# Fitting a nanobody to a STAS domain

Target, a STAS domain-containing protein from Streptomycetaceae: MTSARPAAGLGVSALAGRPGLRLWGEIGLRTSRTWAGALESLPGLGGSARCVYLELSGVTFVDVAGATALALTAQGLDGGRRIIVHRPPPSLCRTLEMFWSDLAGIEVTA

Starting nanobody: QVQLVESGGGLVQPGRSLRLSCAASGYTINPSVVAWYRQAPGKQRELVASILAGDILVYADSVKGRFTISRDNGKNTVYLQMNSLKPEDTAVYYCNVLDKNYWGQGTQVTVSS

Backbone model:
Amino acid sequence: MTSARPAAGLGVSALAGRPGLRLWGEIGLRTSRTWAGALESLPGLGGSARCVYLELSGVTFVDVAGATALALTAQGLDGGRRIIVHRPPPSLCRTLEMFWSDLAGIEVTA
Amino acid sequence: QVQLVESGGGLVQPGRSLRLSCAASGYTINPSVVAWYRQAPGKQRELVASILAGDILVYADSVKGRFTISRDNGKNTVYLQMNSLKPEDTAVYYCNVLDKNYWGQGTQVTVSS
Repeated sequence: MTSARPAAGLGVSALAGRPGLRLWGEIGLRTSRTWAGALESLPGLGGSARCVYLELSGVTFVDVAGATALALTAQGLDGGRRIIVHRPPPSLCRTLEMFWSDLAGIEVTA
Repeated sequence: QVQLVESGGGLVQPGRSLRLSCAASGYTINPSVVAWYRQAPGKQRELVASILAGDILVYADSVKGRFTISRDNGKNTVYLQMNSLKPEDTAVYYCNVLDKNYWGQGTQVTVSS
């Protein structure tokens, strides 16, 4: 039996069939520039769509700064728009629940 | 007035290559987020490749390893190098500068034996 180690960084690719990005790896200090660039670009990838998507099932960890960056990005969206976050790691869920429980611009899905 | 002009499309056999160009005028594309989209008949437009903020290169999984997006700031032009073309790549290809939400008329790529 072999165990896979997490990727040393943060990968990003375009989603098929919907506006958004798939990421894999870790969101932390070493990857903060990649995460920031992805978040800065994300709203425009959807054009006028009400929802843009982040597929995070390959992301194993998000630090507090990374979660904050996501929340601030969602706060900056036009009213009625949302970021749909699919399968975030528990660390992101916990931070959002603790500090941004009433944030309307994010929807977490399993 | 911003204009985006796509070129380089055509009819090619599977396995061949094409290089698409998108020349911008009336707007300097660096450091804007730039992208190539494609739309096949009866399908929704999909993102193929992008240079995101921070110069992060992103590709759709279906083209990764075969397509390369690039930008030549001196010529104010974005490119899409498309290698190992497949019939599934048949579509109209559009370039886009996200900040301006500008689209050209597109260039047709047809991959057929």

The site spans a helical stretch of the target (T34 to L45) and nearby strands (including V12 to A14, L21 and R22). The nanobody's CDR2 reaches both, and L98 in its CDR3 rests on target G44 and L45. From the framework, L47 touches target A14 and D61 forms a salt bridge with target R22.

All structures and binding outcomes here are computed, and none is measured. Numbering runs sequentially along each chain, with no antibody scheme. Each mutant is compared with the parent sequence, the best design so far, which changes only when a mutant beats it.

## 1. L57I+V58T

In CDR2, L57 grazes target V12, while V58 lies against V12, S13 and A14. Were the binder to take on L57I+V58T, the predicted result would be a large loss of binding. No reliable pose emerges. A hydroxyl at 58 may suit this largely nonpolar patch poorly, though L57I could also contribute.

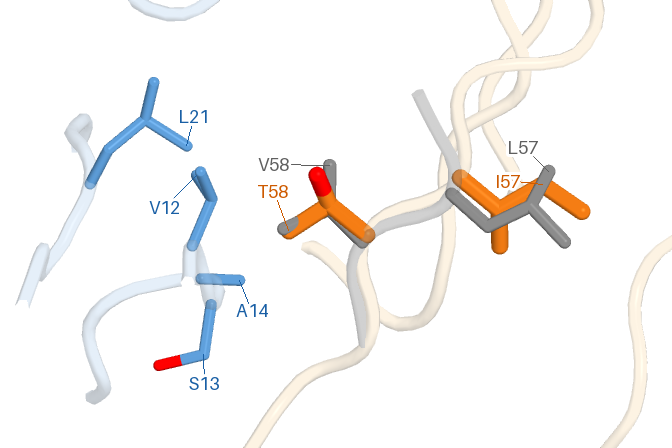
V58T and L57I laid onto the parent's pose near target V12, S13, A14 and L21, with old side chains gray, new ones orange and target residues blue. Dashes in these pictures mark polar contacts in a single prediction; only those that persist from model to model count as bonds in the text.

## 2. A53N+V58A

Binder A53 touches target G37 and E40 and makes a backbone hydrogen bond to S41, while V58 covers the strand. In the A53N+V58A variant, predicted recognition is far poorer than in the parent sequence. Its placement is uncertain. Asparagine may crowd the helix, or alanine may leave a gap over the strand.

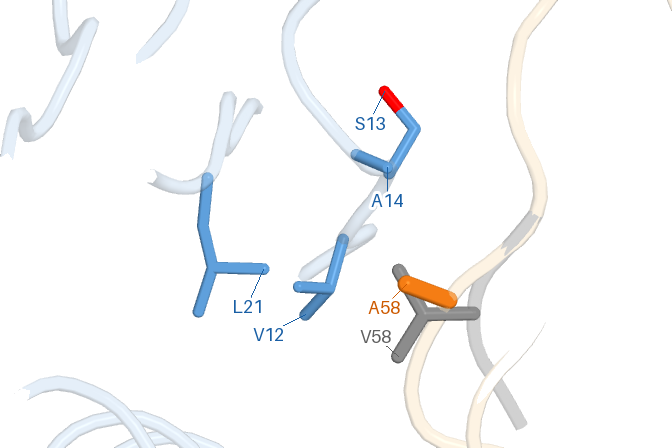
V58A laid onto the parent's pose near target V12, S13, A14 and L21.

## 3. V33T+L52F

V33 in CDR1 brushes target S41, and L52 in CDR2 sits against target L21 and S41. Predicted binding with V33T+L52F worsens sharply. There is no trustworthy pose to inspect, but a ring at 52 may be too bulky this close to the helix.

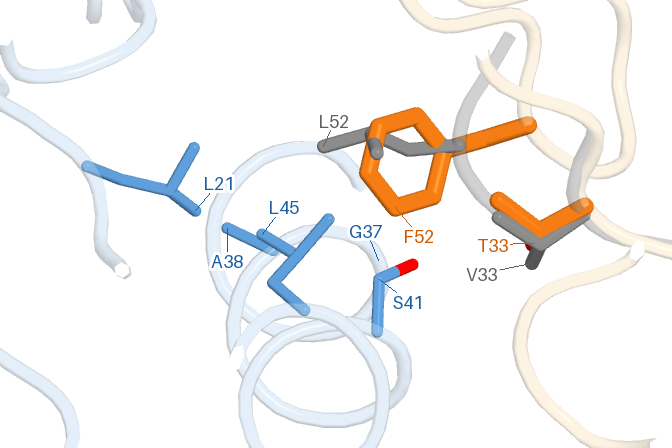
L52F and V33T laid onto the parent's pose near target L21, S41 and L45.

## 4. L52G+Y59H

Binder L52 spans target L21 and S41, while Y59 pairs backbone to backbone with target A14. The L52G+Y59H variant shows much poorer predicted binding and no settled pose. Histidine could make the same backbone bond, so glycine loosening CDR2 is one possibility, though neither replacement is isolated.

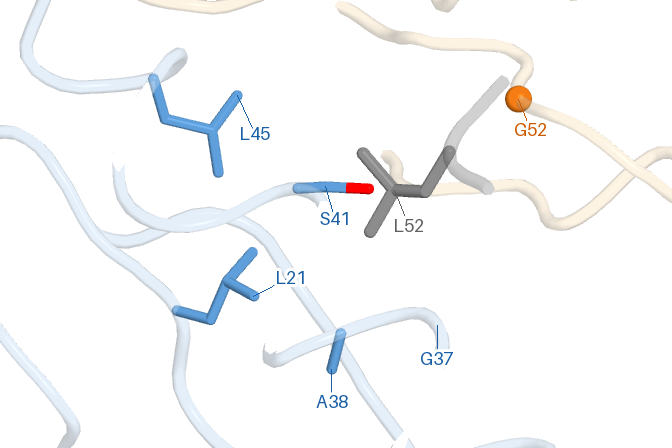
L52G laid onto the parent's pose near target L21, G37 and S41.

## 5. L52S+I56V

Binder L52 contacts target L21 and S41, and I56 contacts target T34 and G37. The modelled interface after L52S+I56V is plausibly more stable, and this mutant becomes the parent sequence.

S52 only skims target G37, E40 and S41, while V56 adds target R33 to its contacts. Binder A53 loses its hold on the helix, but V33 gains target E40, L47 gains target L45, and D61 hydrogen-bonds to target S13. The smaller side chains may let the nanobody settle more comfortably.

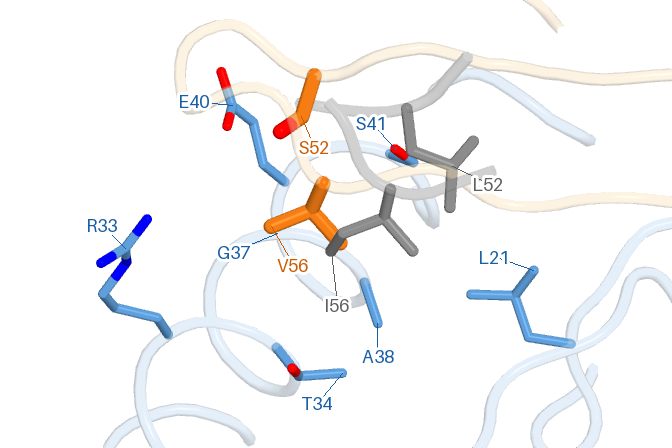
I56V and L52S near target L21, R33, T34, G37, E40 and S41.

## 6. N30S+S52L+V56I

N30 in CDR1 has no steady contact, S52 skims the helix, and V56 touches target R33, T34 and G37. The way I see the prediction, N30S+S52L+V56I is a loss for binding.

S30 makes no steady contact either, and L52, A53 and I56 recover their starting ones. Binder V33 and L47 lose their recent gains, and K64 loses a hydrogen bond to the backbone of target V12. The reversal supports the value of the smaller pair.

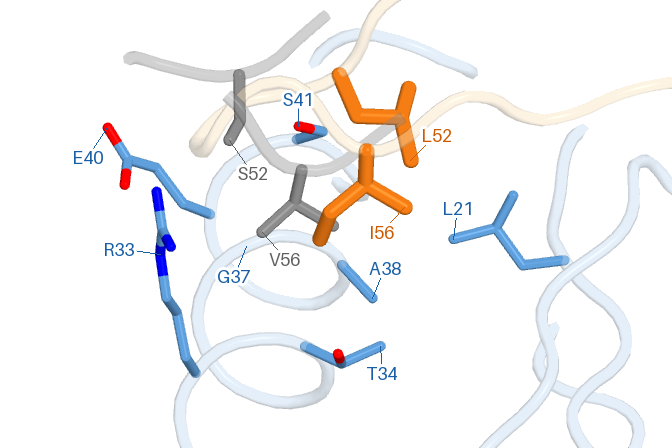
V56I and S52L near target L21, T34, G37 and S41.

## 7. P31L+V56G

P31 in CDR1 grazes target E40, and V56 rests on target R33, T34 and G37. Were the binder to take on P31L+V56G, a large loss of binding would be expected. The complex cannot be placed with confidence. Target G37 has no side chain, so a glycine opposite it may leave too little to pack.

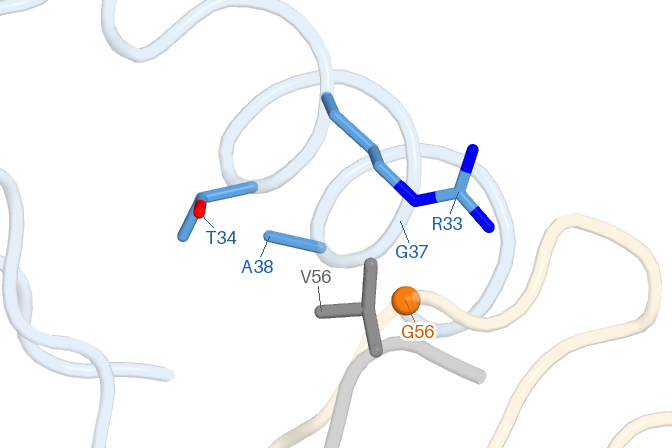
V56G near target R33, T34, G37 and A38.

## 8. A53L+V56F+L98Y

Binder A53 brushes target E40, V56 covers target R33, T34 and G37, and L98 touches target S41, G44 and L45. In the A53L+V56F+L98Y variant, computed recognition is much poorer than in the parent sequence.

L53 still only brushes E40, F56 meets target T34, G37 and A38, and S52 gains a hydrogen bond to E40. Y98 moves to target P43 and G44 and hydrogen-bonds to target R81. Binder V33 loses the helix, and V58 loses target V12. Enlarging three side chains together may disturb the fit.

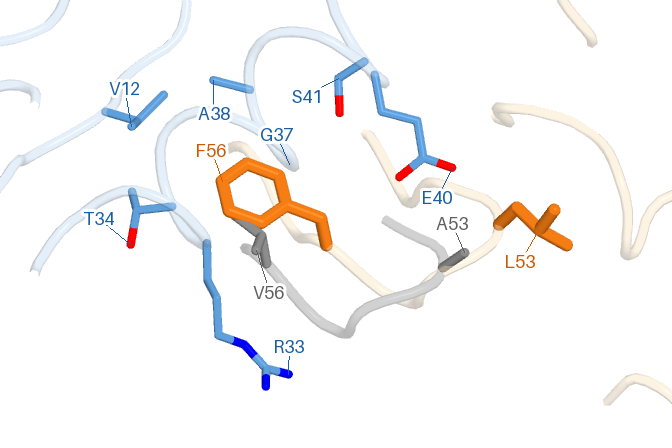
V56F and A53L near target T34, G37, A38 and E40.

## 9. P31V+Y59F

Binder P31 lightly touches target E40, and Y59 bonds to the backbone of target A14. Predicted binding with P31V+Y59F roughly holds, so the parent sequence stays. V31 has no steady contact, and binder Y37 loses a hydrogen bond to the backbone of target L45. F59 keeps the A14 bond, suggesting that the tyrosine hydroxyl is dispensable.

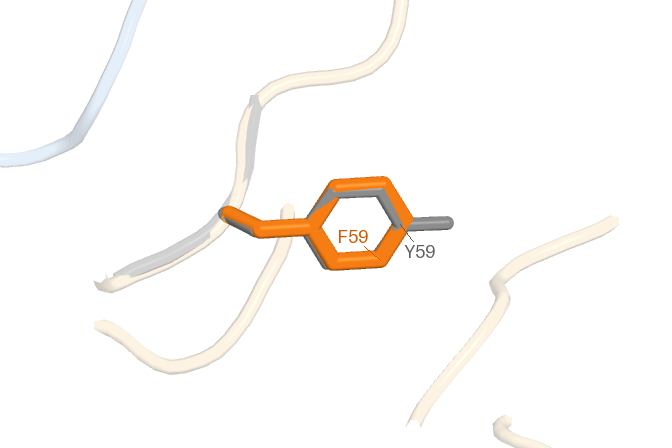
Y59F, with no target residue close enough to be drawn.

## 10. V33Q+G54L+V56S

Binder V33 lies against target E40 and S41, G54 in CDR2 skims target R33 and E40, and V56 covers target R33, T34 and G37. The V33Q+G54L+V56S variant shows better predicted binding and becomes the parent sequence.

Q33 hydrogen-bonds to the backbone of target S41. L54 leans on E40 and bonds to it through its own backbone, and S52 also bonds to E40. This polar network plausibly outweighs the losses: S56 keeps only G37, binder V58 leaves target V12 and S13, and binder Y37 loses its bond to target L45.

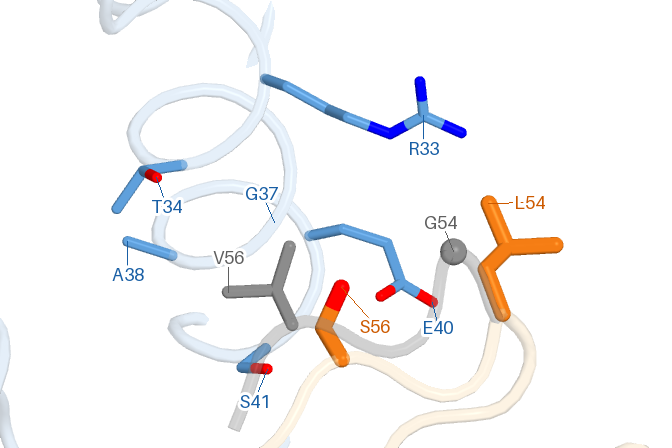
V56S and G54L near target R33, T34, G37 and E40.

## 11. Q33L+S56I

Binder Q33 bonds to the backbone of target S41, and S56 touches target G37. The modelled interface after Q33L+S56I is plausibly far less stable.

L33 contacts target E40 and S41, and I56 contacts target R33, T34 and G37, but the pose shifts. Binder A53 gains a backbone bond to E40, while S52 and L54 lose their bonds to it, with L54 moving to target R33 and A36. Extra nonpolar contact seems a poor substitute for the network.

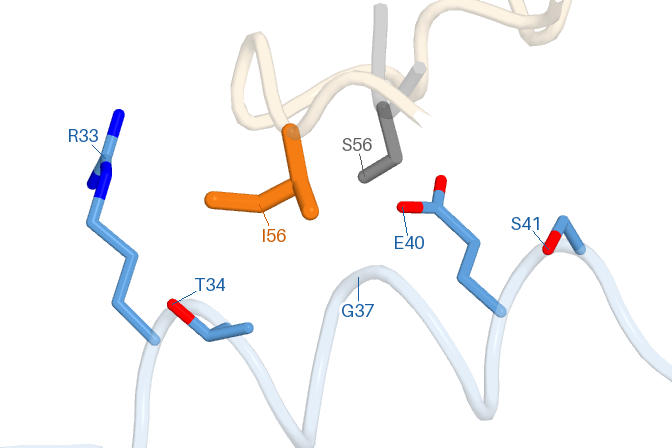
S56I near target R33, T34 and G37.

## 12. S56T+D99G

Binder S56 rests on target G37, while D99 in CDR3 has no steady partner. As I read the prediction, S56T+D99G is a loss for binding. T56 still touches only G37, and G99 grazes target G44. Binder Q33 gains hydrogen bonds to target E40 and S41, while L54 stops packing against E40. These mixed changes don't clearly explain the result.

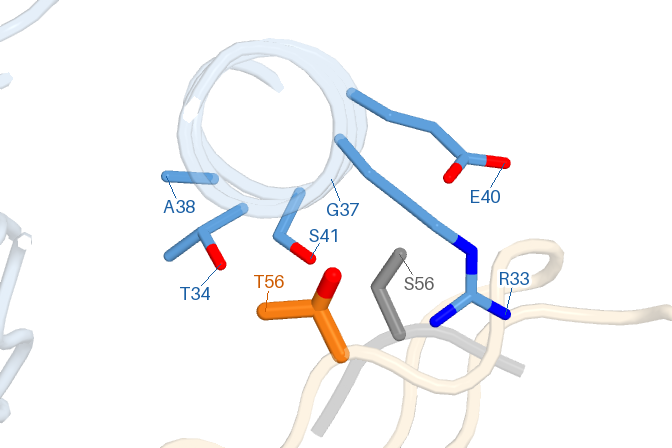
S56T near target T34, G37 and E40.

## 13. S52R+L98F

Binder S52 hydrogen-bonds to target E40, and L98 touches target G44. Were the binder to take on S52R+L98F, the computed result would be a steep loss of binding. No dependable pose is found. Arginine complements glutamate in charge but may be too long here, and the ring at 98 could also interfere.

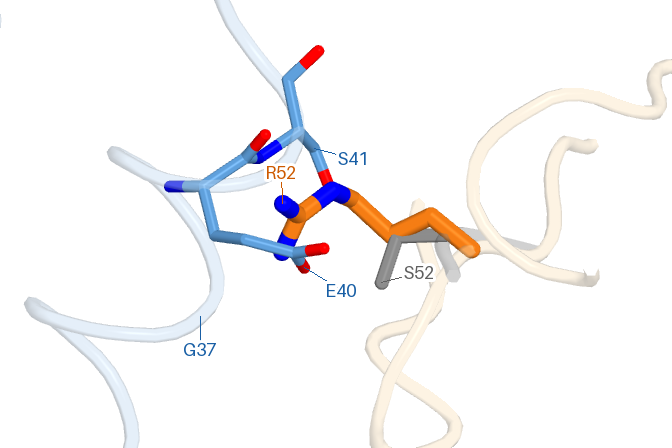
S52R laid onto the parent's pose near target G37, E40 and S41.

## 14. S52G+S56T+L98P

Binder S52 bonds to target E40, S56 touches target G37, and L98 touches target G44. In the S52G+S56T+L98P variant, predicted recognition is poorer than in the parent sequence.

T56 and P98 keep those contacts, but G52 merely skims E40 and S41. Binder L54 lets go of E40, although A53 gains a backbone bond to it. Removing the serine hydroxyl probably weakens the network.

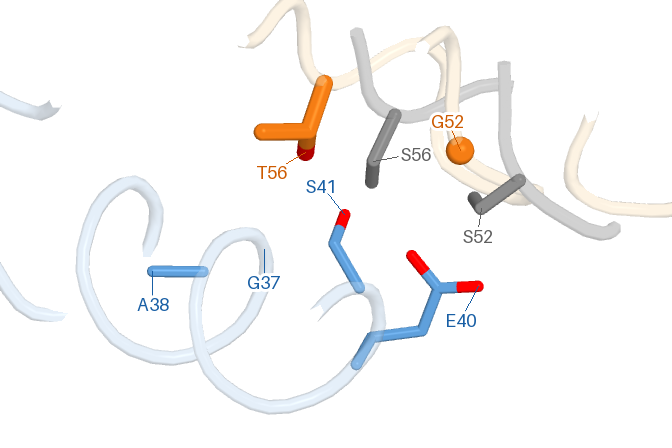
S56T and S52G near target G37, E40 and S41.

## 15. S52R+A53H+L54K

All three binder residues face target E40: S52 and L54 bond to it, and A53 brushes it. Predicted binding with S52R+A53H+L54K worsens greatly.

The pose shifts, and R52 lies against E40 without a salt bridge. H53 and K54 have no steady contacts, and binder L47 loses target A14. Positive charge apparently cannot replace well-placed hydrogen bonds.

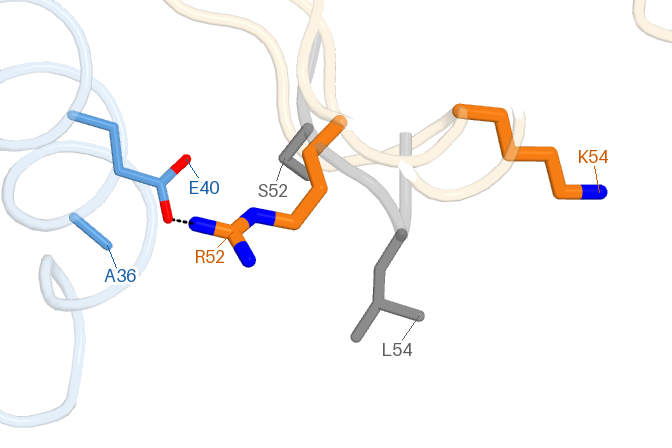
S52R and L54K near target A36 and E40, with the old binder laid onto the new pose.

## 16. A53V+S56P

Binder A53 grazes target E40, and S56 sits against target G37. The A53V+S56P variant shows far poorer predicted binding, with no convincing pose. Branched valine and rigid proline both restrict the backbone, so either could distort the CDR2 turn.

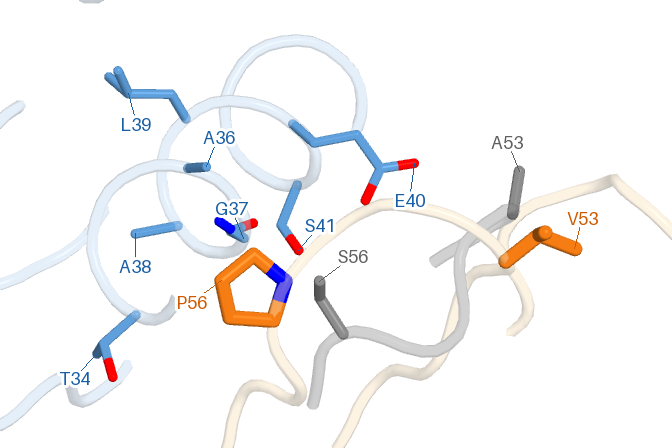
S56P and A53V laid onto the parent's pose near target T34, G37 and E40.

## 17. P31G+S56F

Binder P31 has no steady contact, and S56 touches only target G37. The modelled interface after P31G+S56F is plausibly more stable, and this mutant becomes the parent sequence.

G31 remains out of steady contact, while F56 spreads across target V12, T34, G37 and A38, linking strand and helix. Binder A53 adds a backbone bond to target E40. The ring probably suits the flat surface at G37, though P31G may help too. F56 also appears in mutant 8, where it misses V12 and has different neighbors, so context seems to matter.

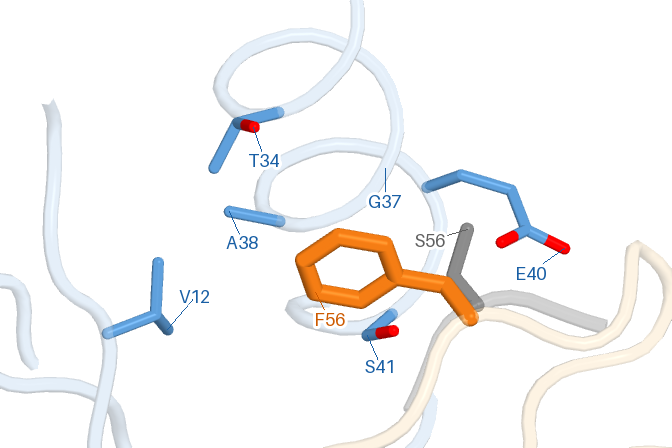
S56F near target V12, T34, G37 and A38.

## 18. S52D+F56Y

Binder S52 bonds to target E40, and F56 covers target V12, T34, G37 and A38. The way I see the prediction, S52D+F56Y is a major loss for binding. The pose is unresolved. Aspartate would likely repel E40, and tyrosine may push a hydroxyl into a mostly nonpolar patch.

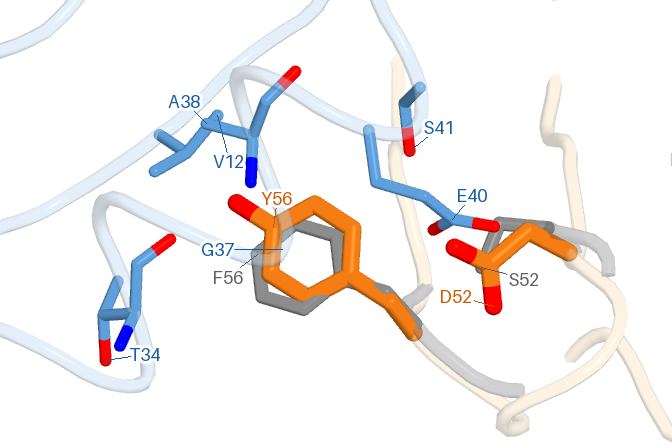
F56Y and S52D laid onto the parent's pose near target V12, G37, A38 and E40.

## What this target wants

The best design is mutant 17, which carries P31G+V33Q+L52S+G54L+I56F relative to the start. It has far better predicted binding and a confidently modelled interface.

Final nanobody: QVQLVESGGGLVQPGRSLRLSCAASGYTINGSQVAWYRQAPGKQRELVASISALDFLVYADSVKGRFTISRDNGKNTVYLQMNSLKPEDTAVYYCNVLDKNYWGQGTQVTVSS

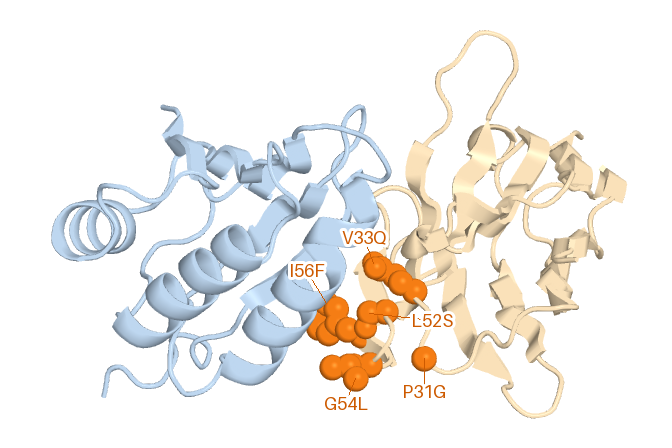
The final complex, with the target pale blue, the binder pale orange and side chains that differ from the start as orange spheres.

On the helix, the predictions favor neutral hydrogen-bond partners. Target E40 takes bonds from a small serine at binder position 52 and from the backbones of A53 and L54, while binder Q33 reaches the backbone of target S41. With that network present, they favor phenylalanine at 56, across target V12, T34, G37 and A38.

On the strands, they favor keeping the binder's nonpolar V58 and L47 against target A14, along with the backbone pairing at 59, where tyrosine or phenylalanine serves. Binder D61 holds target S13 and R22, and K64 bonds to target V12 and S13. Binder L98 covers target G44 and L45.

The predictions disfavor mutants with charged or aromatic residues at 52, anything larger than alanine at 53, glycine or proline at 56, or replacements of V58 or L98. Every mutant combines replacements, so these preferences are inferred from combinations and remain unproven for any single position.